# Minibinder variants against a Flavobacteriaceae carboxypeptidase family protein

The target is a carboxypeptidase family protein from Flavobacteriaceae.

Target sequence: MQKEPSVIKSILMSLVVICFCQQLHCQNVLEGIYSSLAPNQEAYNYFEFSKNGTFEYHSGASLGDDVYGKGHYLIKNDSLILDYDLTELQVNTFHKYKTYYNSLDSIKVKVTVFDQRKRKLFNVSVFDPKGKRGTLTNDEGNAVLNFEKEEGYQTIIVSNVCCGNYSLNINTQLNYEITVYLPEEPITPTTIKYETTKYEILEQNNNQVKLKDGDQIINFLKL

Starting binder sequence: MNLTEDEKRIVKEMQKDEPGVEVLAAKFERNQIDPLGDLYDRVTLLIRDADGKIYEVVVQRDV

Backbone model:
């Protein structure tokens, strides 16, 4: 009795494992457009996957992308891993800074403006929208603003025709040396770059990928 | 907490720009990457001025 029931259990367990593995057969490759939104509306939110291991992400509406990214994907251990490593190299405006304290009643804010090839930019507008203070960068890419020392934060705007307005906040109790890096061309959509995102795959078949994003379940249907 | 000799030197350099203040703490965040992929360090000092007011001063310095 024991040997025959044990053999039957072993066969049944093997059949269950085989069936389960067959249901998971579609896990390592995705192809096509997978959307979390219905196709009969203006808004969209989708991935486009390629068999070569690349993907694109698009979110937006009738005026085009609001968010865009591109990269490589990997399906491993019931996870979808997205590495945004192929989005175009030019980035949004950013800055670096140094602060230092002084005991005087005023602060000095020095702004140096570069492009993203580290070239100094002449004639860039740097201004305080509240106080009507502003200047243009000189031949060394420098602009200096002075403020009375006060509690709180002050907005500084760096503006160029190429790139619109870049806002940054300073503590009006500290001196600043700020370096700003402008793109050479406007970036219309927000781009996802230099990020890795991981989703748990709850279901995957030829027509859908169901993903867990924190506490939320998002169903992506193949179009 | 325990700074390397290089980090102590960097704090001393920053203190030259901060006369009359007491450094309460220092934090080093090494080998950060900016959006262009360039390395930098972020150094944060917590300082107290002569009136007892506390400030956070920051230097982002290229590596």
């Amino acid at each position: 009795m024991q040997k025959e029931p044990s053999v039957i259990k072993s066969i049944l367990m093997s059949l269950v494992v085989i069936c389960f593995c067959q249901q998971l057969h579609c896990q390592n490759v995705l192809e096509g457009i997978y959307s979390s939104l219905a196709p009969n509306q203006e808004a969209y939110n989708y991935f486009e996957f390629s068999k070569n291991g690349t993907f694109e992400y698009h979110s937006g509406a009738s005026l085009g992308d609001d968010v865009y990214g591109k990269g490589h994907y990997l399906i491993k251990n019931d996870s979808l891993i997205l590495d945004y490593d192929l989005t175009e190299l030019q980035v949004n405006t950013f800055h670096k800074y140094k602060t230092y304290y002084n005991s005087l009643d005023s602060i000095k804010v020095k702004v140096t403006v570069f492009d993203q090839r580290k070239r100094k930019l002449f004639n860039v507008s740097v201004f305080d929208p509240k106080g009507k203070r502003g200047t243009l960068t000189n031949d060394e890419g420098n602009a200096v603003l002075n403020f009375e020392k006060e509690e709180g934060y002050q907005t500084i705007i760096v503006s160029n025709v190429c790139c619109g307005n870049y806002s940054l906040n300073i503590n009006t109790q500290l001196n600043y040396e700020i370096t700003v890096y402008l793109p050479e061309e406007p970036i219309t959509p927000t781009t996802i770059k230099y990020e890795t995102t991981k989703y748990e795959i709850l279901e995957q078949n030829n027509n859908q990928v169901k993903l867990k994003d924190g506490d939320q379940i998002i169903n992506f249907l193949k179009l | 907490m325990n700074l390397t000799e290089d980090e102590k030197r960097i704090v001393k350099e920053m203190q030259k720009d901060e006369p009359g203040v007491e450094v309460l703490a220092a934090k080093f965040e090494r080998n950060q990457i900016d959006p262009l992929g360039d390395l930098y360090d972020r150094v944060t000092l917590l300082i107290r001025d002569a009136d007892g007011k506390i400030y956070e001063v920051v230097v982002q310095r290229d590596v």

Nothing here is measured in a lab: structures and outcomes alike are computed predictions.

## What do Y55M and Q60D do to the starting binder?

This candidate is predicted to bind more tightly and becomes the best design so far. Both mutations sit on the binder's fourth strand. M55 keeps the tyrosine's packing against target Y101 and L174 but loses Q173. D60, like the glutamine, pairs its backbone with target Y97 and rests against K96, whose positive charge may suit an aspartate. Elsewhere, binder D17 loses its salt bridge to target K98, and binder E18 shifts toward target N102.

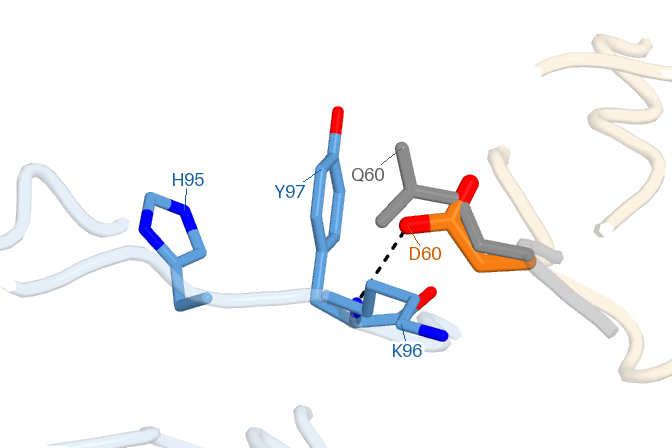
Q60D beside target H95, K96 and Y97, with the old side chain gray, the new one orange and target residues blue. Here and below, any dashes link polar atoms that lie close in one sampled model; the text goes by what most predictions agree on, which may be fewer bonds.

## How do E18L and D60G fare?

Computed binding drops sharply, and the pose shifts. In a binder loop, L18 loses the glutamate's contact with target N102, while G60 gives up target K96 and the pairing with Y97. Glycine's flexibility may loosen the strand, though the leucine could also contribute. Binder I47, D49 and M55 lose contacts with target Y101 as well.

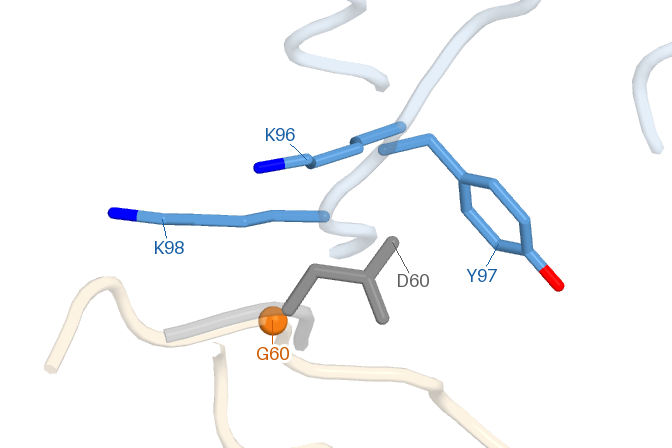
D60G with target K96, Y97 and K98.

## What happens with L36Y and E56L?

The calculation strongly disfavors this pair. Binder L36 normally nestles against target V91, F94 and Q116 from a loop, while binder E56, on the fourth strand, only grazes target L174. Tyrosine may be too bulky for the leucine's place, but the candidate cannot be positioned reliably, so there are no new contacts to check.

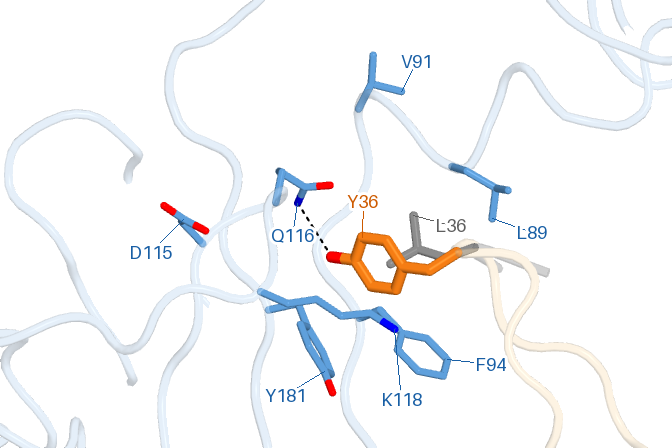
L36Y among target residues including V91, F94 and Q116.

## Do I47N and K53R make a difference?

They are expected to hurt. Binder I47, on the third strand, leans on target Y101, and binder K53, on the fourth, forms a salt bridge with target E151 and a hydrogen bond with Q173. Neither replacement holds a lasting contact, even though arginine keeps the charge. Polar asparagine may be a poorer partner for the aromatic ring.

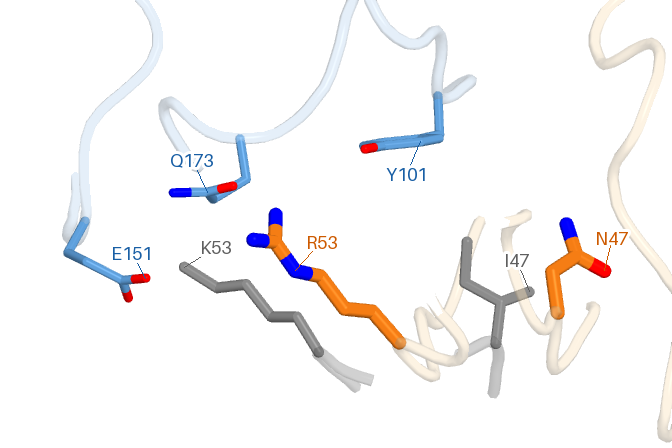
K53R and I47N near target Y101, E151 and Q173.

## What about D34Y and D62S?

The predicted effect is strongly negative. Binder D34, on the second strand, and D62, on the fourth, both form salt bridges with target K96. Neutral replacements cannot supply that charge pairing, a plausible reason for the drop, although the modelled complex is too uncertain to show what they do instead.

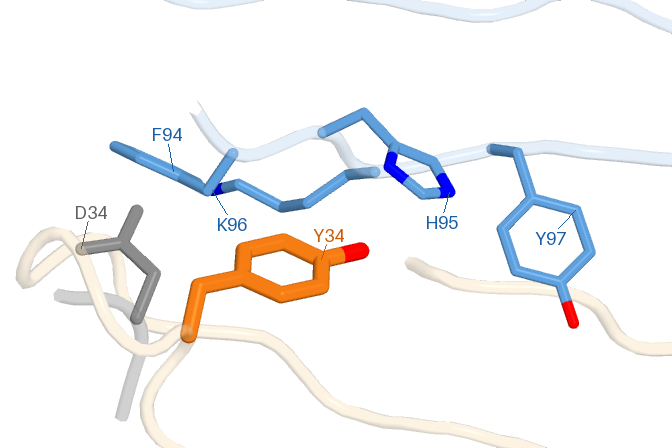
D34Y, laid onto the earlier design's pose, beside target F94 and K96.

## Where do D49V and V59Y lead?

Computed binding goes up, and both mutations join the best design so far. On the binder's third strand, V49 gives up the aspartate's hydrogen bond to target Y101 but stays against the ring, which may prefer a nonpolar neighbor. On the fourth, Y59 touches target K98 as valine did, perhaps offering the lysine a broader surface. Binder E18 also gains hydrogen bonds to target S103. Neither mutation can take the credit alone.

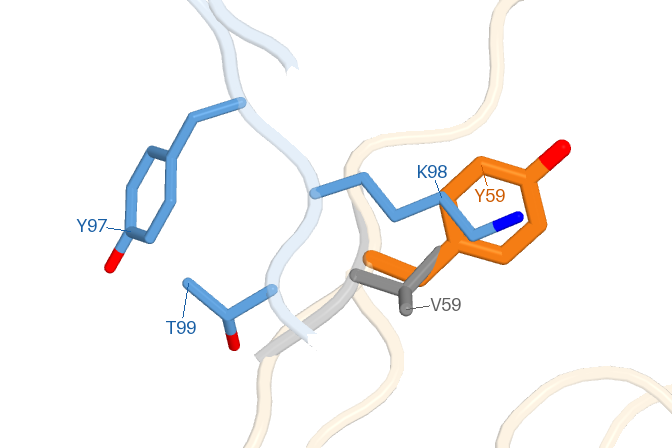
V59Y alongside target Y97, K98 and T99.

## How do E18N and M55Y compare?

The calculation favors this candidate, making it the best design so far. Binder N18 leaves target N102 and S103 to lie against Y100 and hydrogen-bond to the backbone of Y101. The restored binder Y55 keeps methionine's contacts with target Y101 and Q173, adding L174 and a hydrogen bond to Q173. Binder D17 also regains its salt bridge to target K98. Both new side chains combine packing with hydrogen bonding, which may suit this partly polar patch.

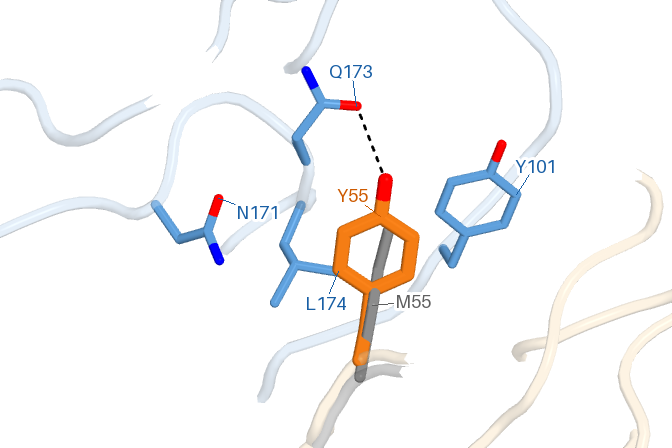
M55Y with target Y101, N171, Q173 and L174.

## What comes of L36V and K53R?

Predicted binding is about the same, so neither mutation is kept. Binder V36 preserves the leucine's packing against target F94 and Q116 and adds a backbone hydrogen bond to K70. This time, binder R53 retains the salt bridge with target E151. Similar chemistry appears to do similar work.

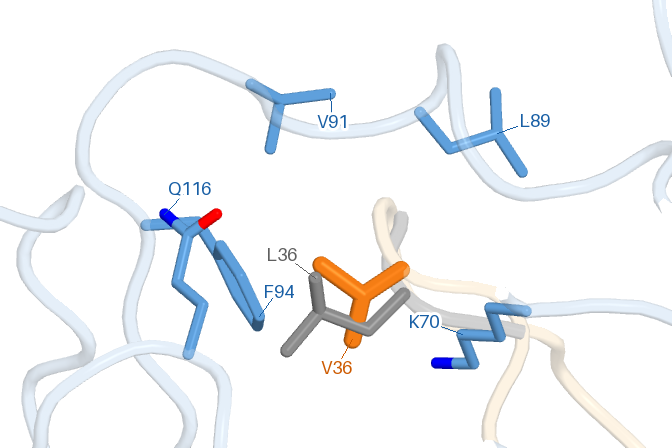
L36V near target K70, F94 and Q116, with the old binder laid onto the new pose.

## What is the effect of N18H and L36K?

This candidate is predicted to bind more weakly. Binder H18 keeps the asparagine's interactions and adds packing against target Y101. Binder K36 still meets target F94 and Q116, and gains hydrogen bonds to the backbones of L89 and Q116. The contacts do not readily explain the decline, though a charge beside target F94 could be costly, and binder V57 loses target Y100.

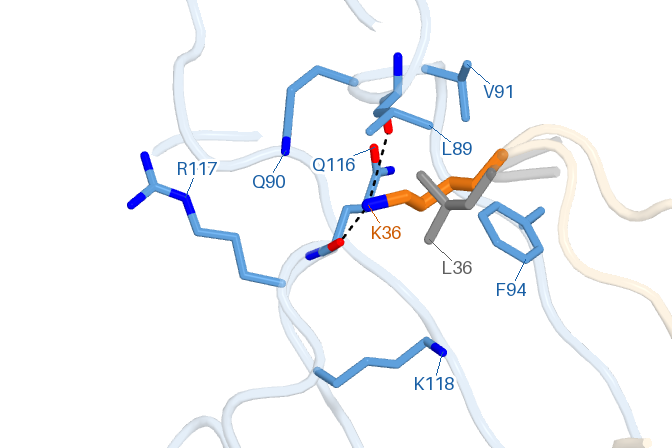
L36K among target residues including L89, F94 and Q116.

## Do Y40W and I47M change anything?

Computed binding holds roughly level, and the best design so far stands. On the binder's third strand, W40 lies against target K96 as the tyrosine did, suggesting that either ring serves. Binder I47 only brushes target Y101 by now, so M47 may sacrifice little by making no stable contact.

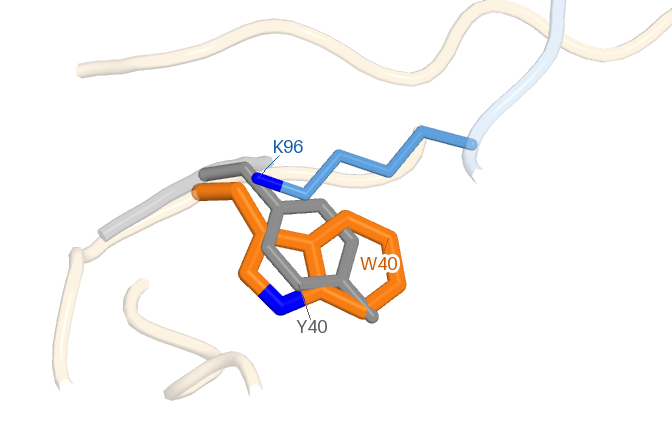
Y40W next to target K96.

## How do N18Y and Y55F play out?

The predicted effect is negative. Binder Y18 still touches target Y100 but lacks the hydrogen bond to the Y101 backbone. Binder F55 keeps the ring's packing but, with no hydroxyl, loses the hydrogen bond to target Q173. Either loss could matter, as could binder V57 parting from target T99 and Y100.

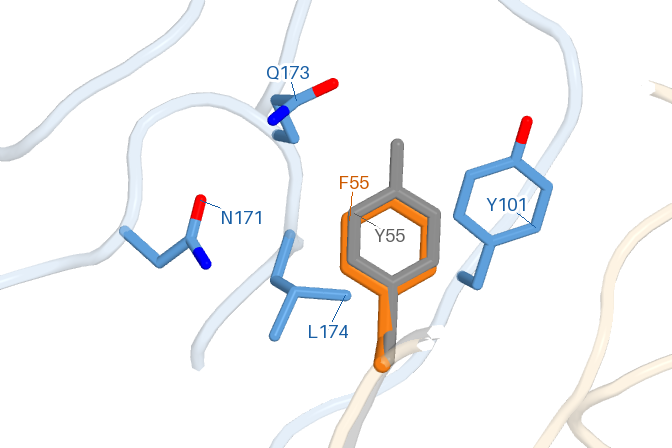
Y55F beside target Y101, Q173 and L174.

## What follows from V57S and V58A?

Computed binding goes down. On the binder's fourth strand, S57 trades the valine's packing against target T99 and Y100 for hydrogen bonds to T99. Binder A58 retains the contact with target Y97 and the backbone pairing with T99. Valines favor strands and offer more nonpolar surface, so the smaller residues may support this pairing less well.

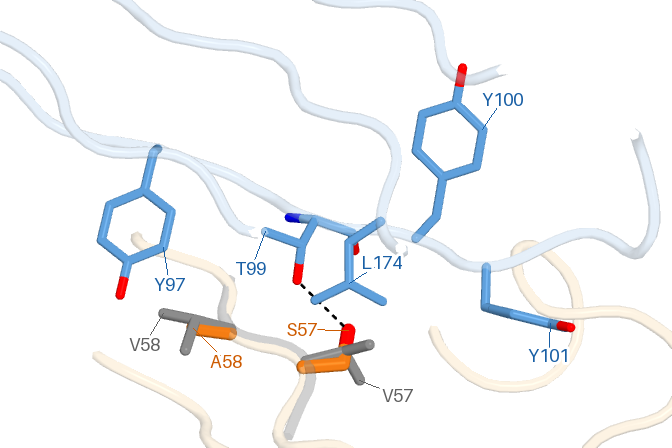
V58A and V57S with target residues including Y97, T99 and Y100.

## What do D34W and Y40E bring?

They are expected to hurt a great deal. Binder W34 still contacts target F94 and K96 but forfeits the salt bridge, while binder E40 forms one with K96 where tyrosine only packed. An acid at position 40 apparently cannot make up for losing both the aspartate and the ring, though tryptophan's bulk may also count.

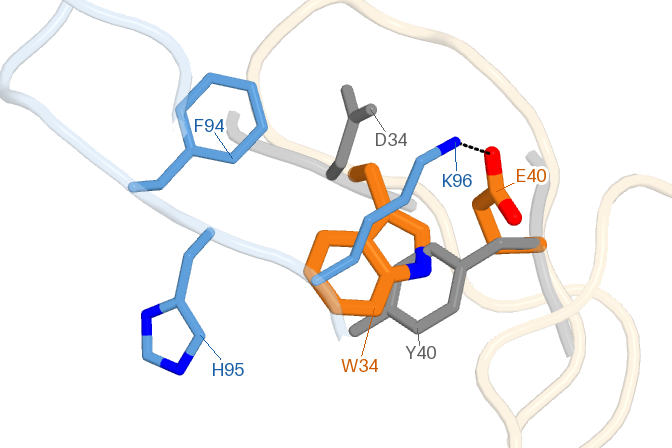
D34W and Y40E near target F94, H95 and K96.

## How does the binder take I47W and Y55R?

It is predicted to bind much more weakly. Binder W47 packs against target Y101, which isoleucine only skimmed. Binder R55 keeps target Q173 and gains a salt bridge to E151, but abandons Y101 and L174. The new charge pair may be poor compensation for the tyrosine's packing, or the tryptophan may crowd its neighbors.

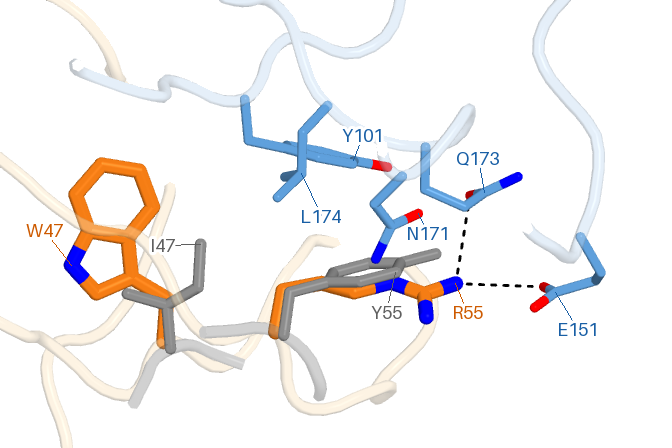
Y55R and I47W with target Y101, E151, Q173 and L174.

## What about N18F and I47V?

The pair is disfavored by the calculation. Binder F18 lies against target Y100 and Y101, but its side chain cannot make asparagine's hydrogen bond, a possible cause. The shorter binder V47 loses an already faint contact with target Y101, and binder V57 slips away from target T99 and Y100.

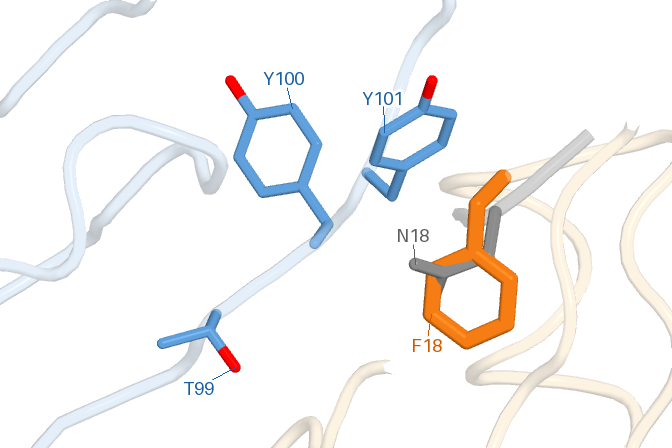
N18F beside target T99, Y100 and Y101.

## Where do Y55I and V58F leave the design?

Predicted binding weakens. Binder I55 reaches target Y101 and L174 but loses the tyrosine's packing and hydrogen bond with Q173. Binder F58 repeats valine's interactions with target Y97 and T99. Because the hydrogen bonds there come from the binder's backbone, a larger side chain may have little to add.

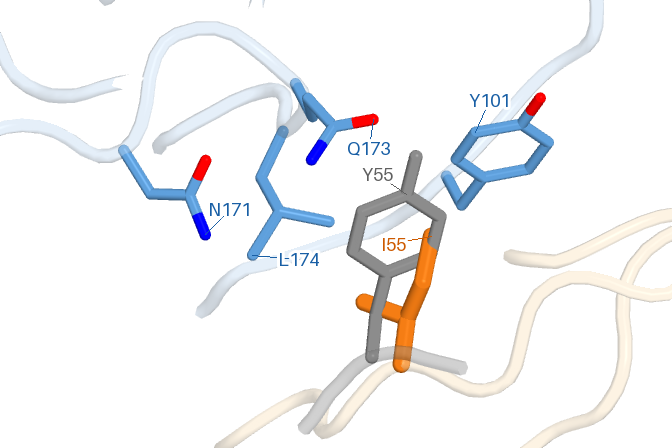
Y55I near target Y101, Q173 and L174.

## What happens with N18W and D60F?

Computed binding falls. Binder W18 rests on target Y100 and Y101 without asparagine's hydrogen bond. Binder F60 keeps the backbone pairing with target Y97, but loses the aspartate's additional hydrogen bond to that backbone and its charge beside K96. Aromatic bulk seems not to replace these polar interactions.

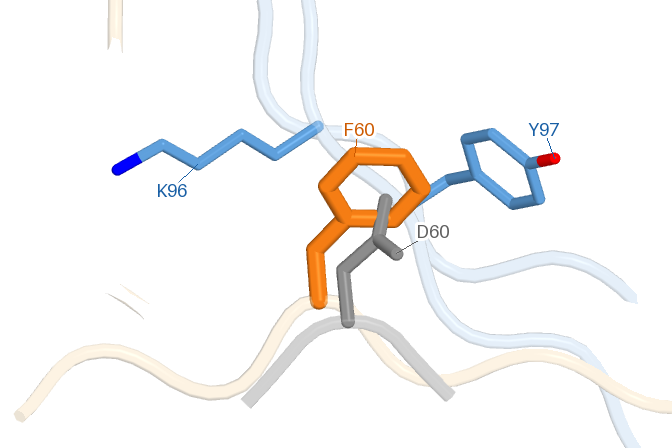
D60F with target K96 and Y97.

## How do Y55F and Y59M fare?

The predicted effect is about neutral, and neither is carried forward. Binder F55 again keeps its packing while losing the hydrogen bond to target Q173, and binder M59 takes over the tyrosine's contact with target K98. This hints that N18Y was the costlier partner in the earlier Y55F candidate, although no variant isolates it.

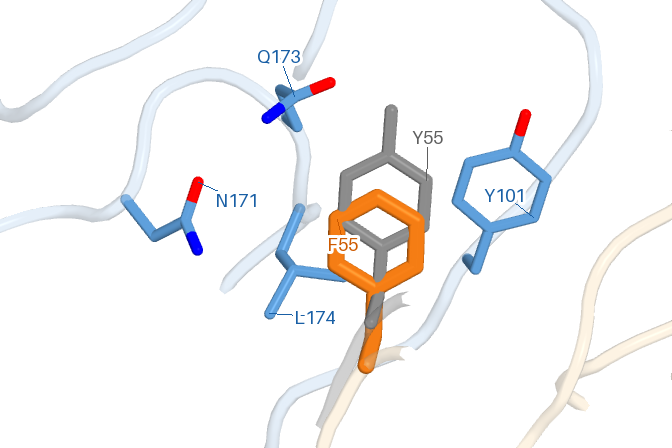
Y55F among target Y101, N171, Q173 and L174.

## The design with E18N, D49V, V59Y and Q60D

The best design overall carries these four mutations, with position 55 back at tyrosine. It is predicted to bind far more tightly than the start, and its interface is modelled with confidence.

Final sequence: MNLTEDEKRIVKEMQKDNPGVEVLAAKFERNQIDPLGDLYDRVTLLIRVADGKIYEVVYDRDV

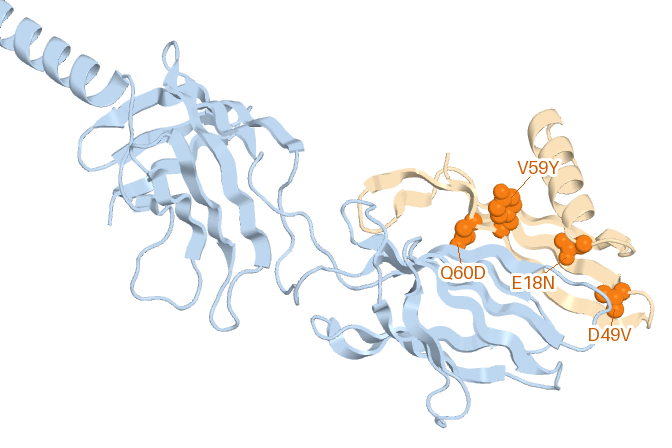
The whole final complex, with the target pale blue, the binder pale orange and side chains that differ from the start as orange spheres.

## What this target wants from a binder

The predictions favor a binder strand that pairs with target Y97 and T99 through positions 60 and 58. They prefer valines at 57 and 58, aspartate at 60, and tyrosine or methionine at 59 against target K98.

They also favor acids facing the target's lysines: binder D34 and D62 at K96, binder D17 at K98 and binder D38 at K118. Nearby, an aromatic ring at binder position 40 suits target K96, while binder P35 and a leucine or valine at 36 cover target F94.

Around target Y100 and Y101, the preferred binder residues are asparagine at 18, valine at 49 and tyrosine at 55, where phenylalanine may also serve. A positive side chain at 53 meets target E151.

Since the mutations come in pairs, individual blame is uncertain. Still, the calculation disfavors candidates with aromatic residues at 18 or 34, tyrosine or lysine at 36, arginine or isoleucine at 55, smaller residues at 57 and 58, or glycine or phenylalanine at 60.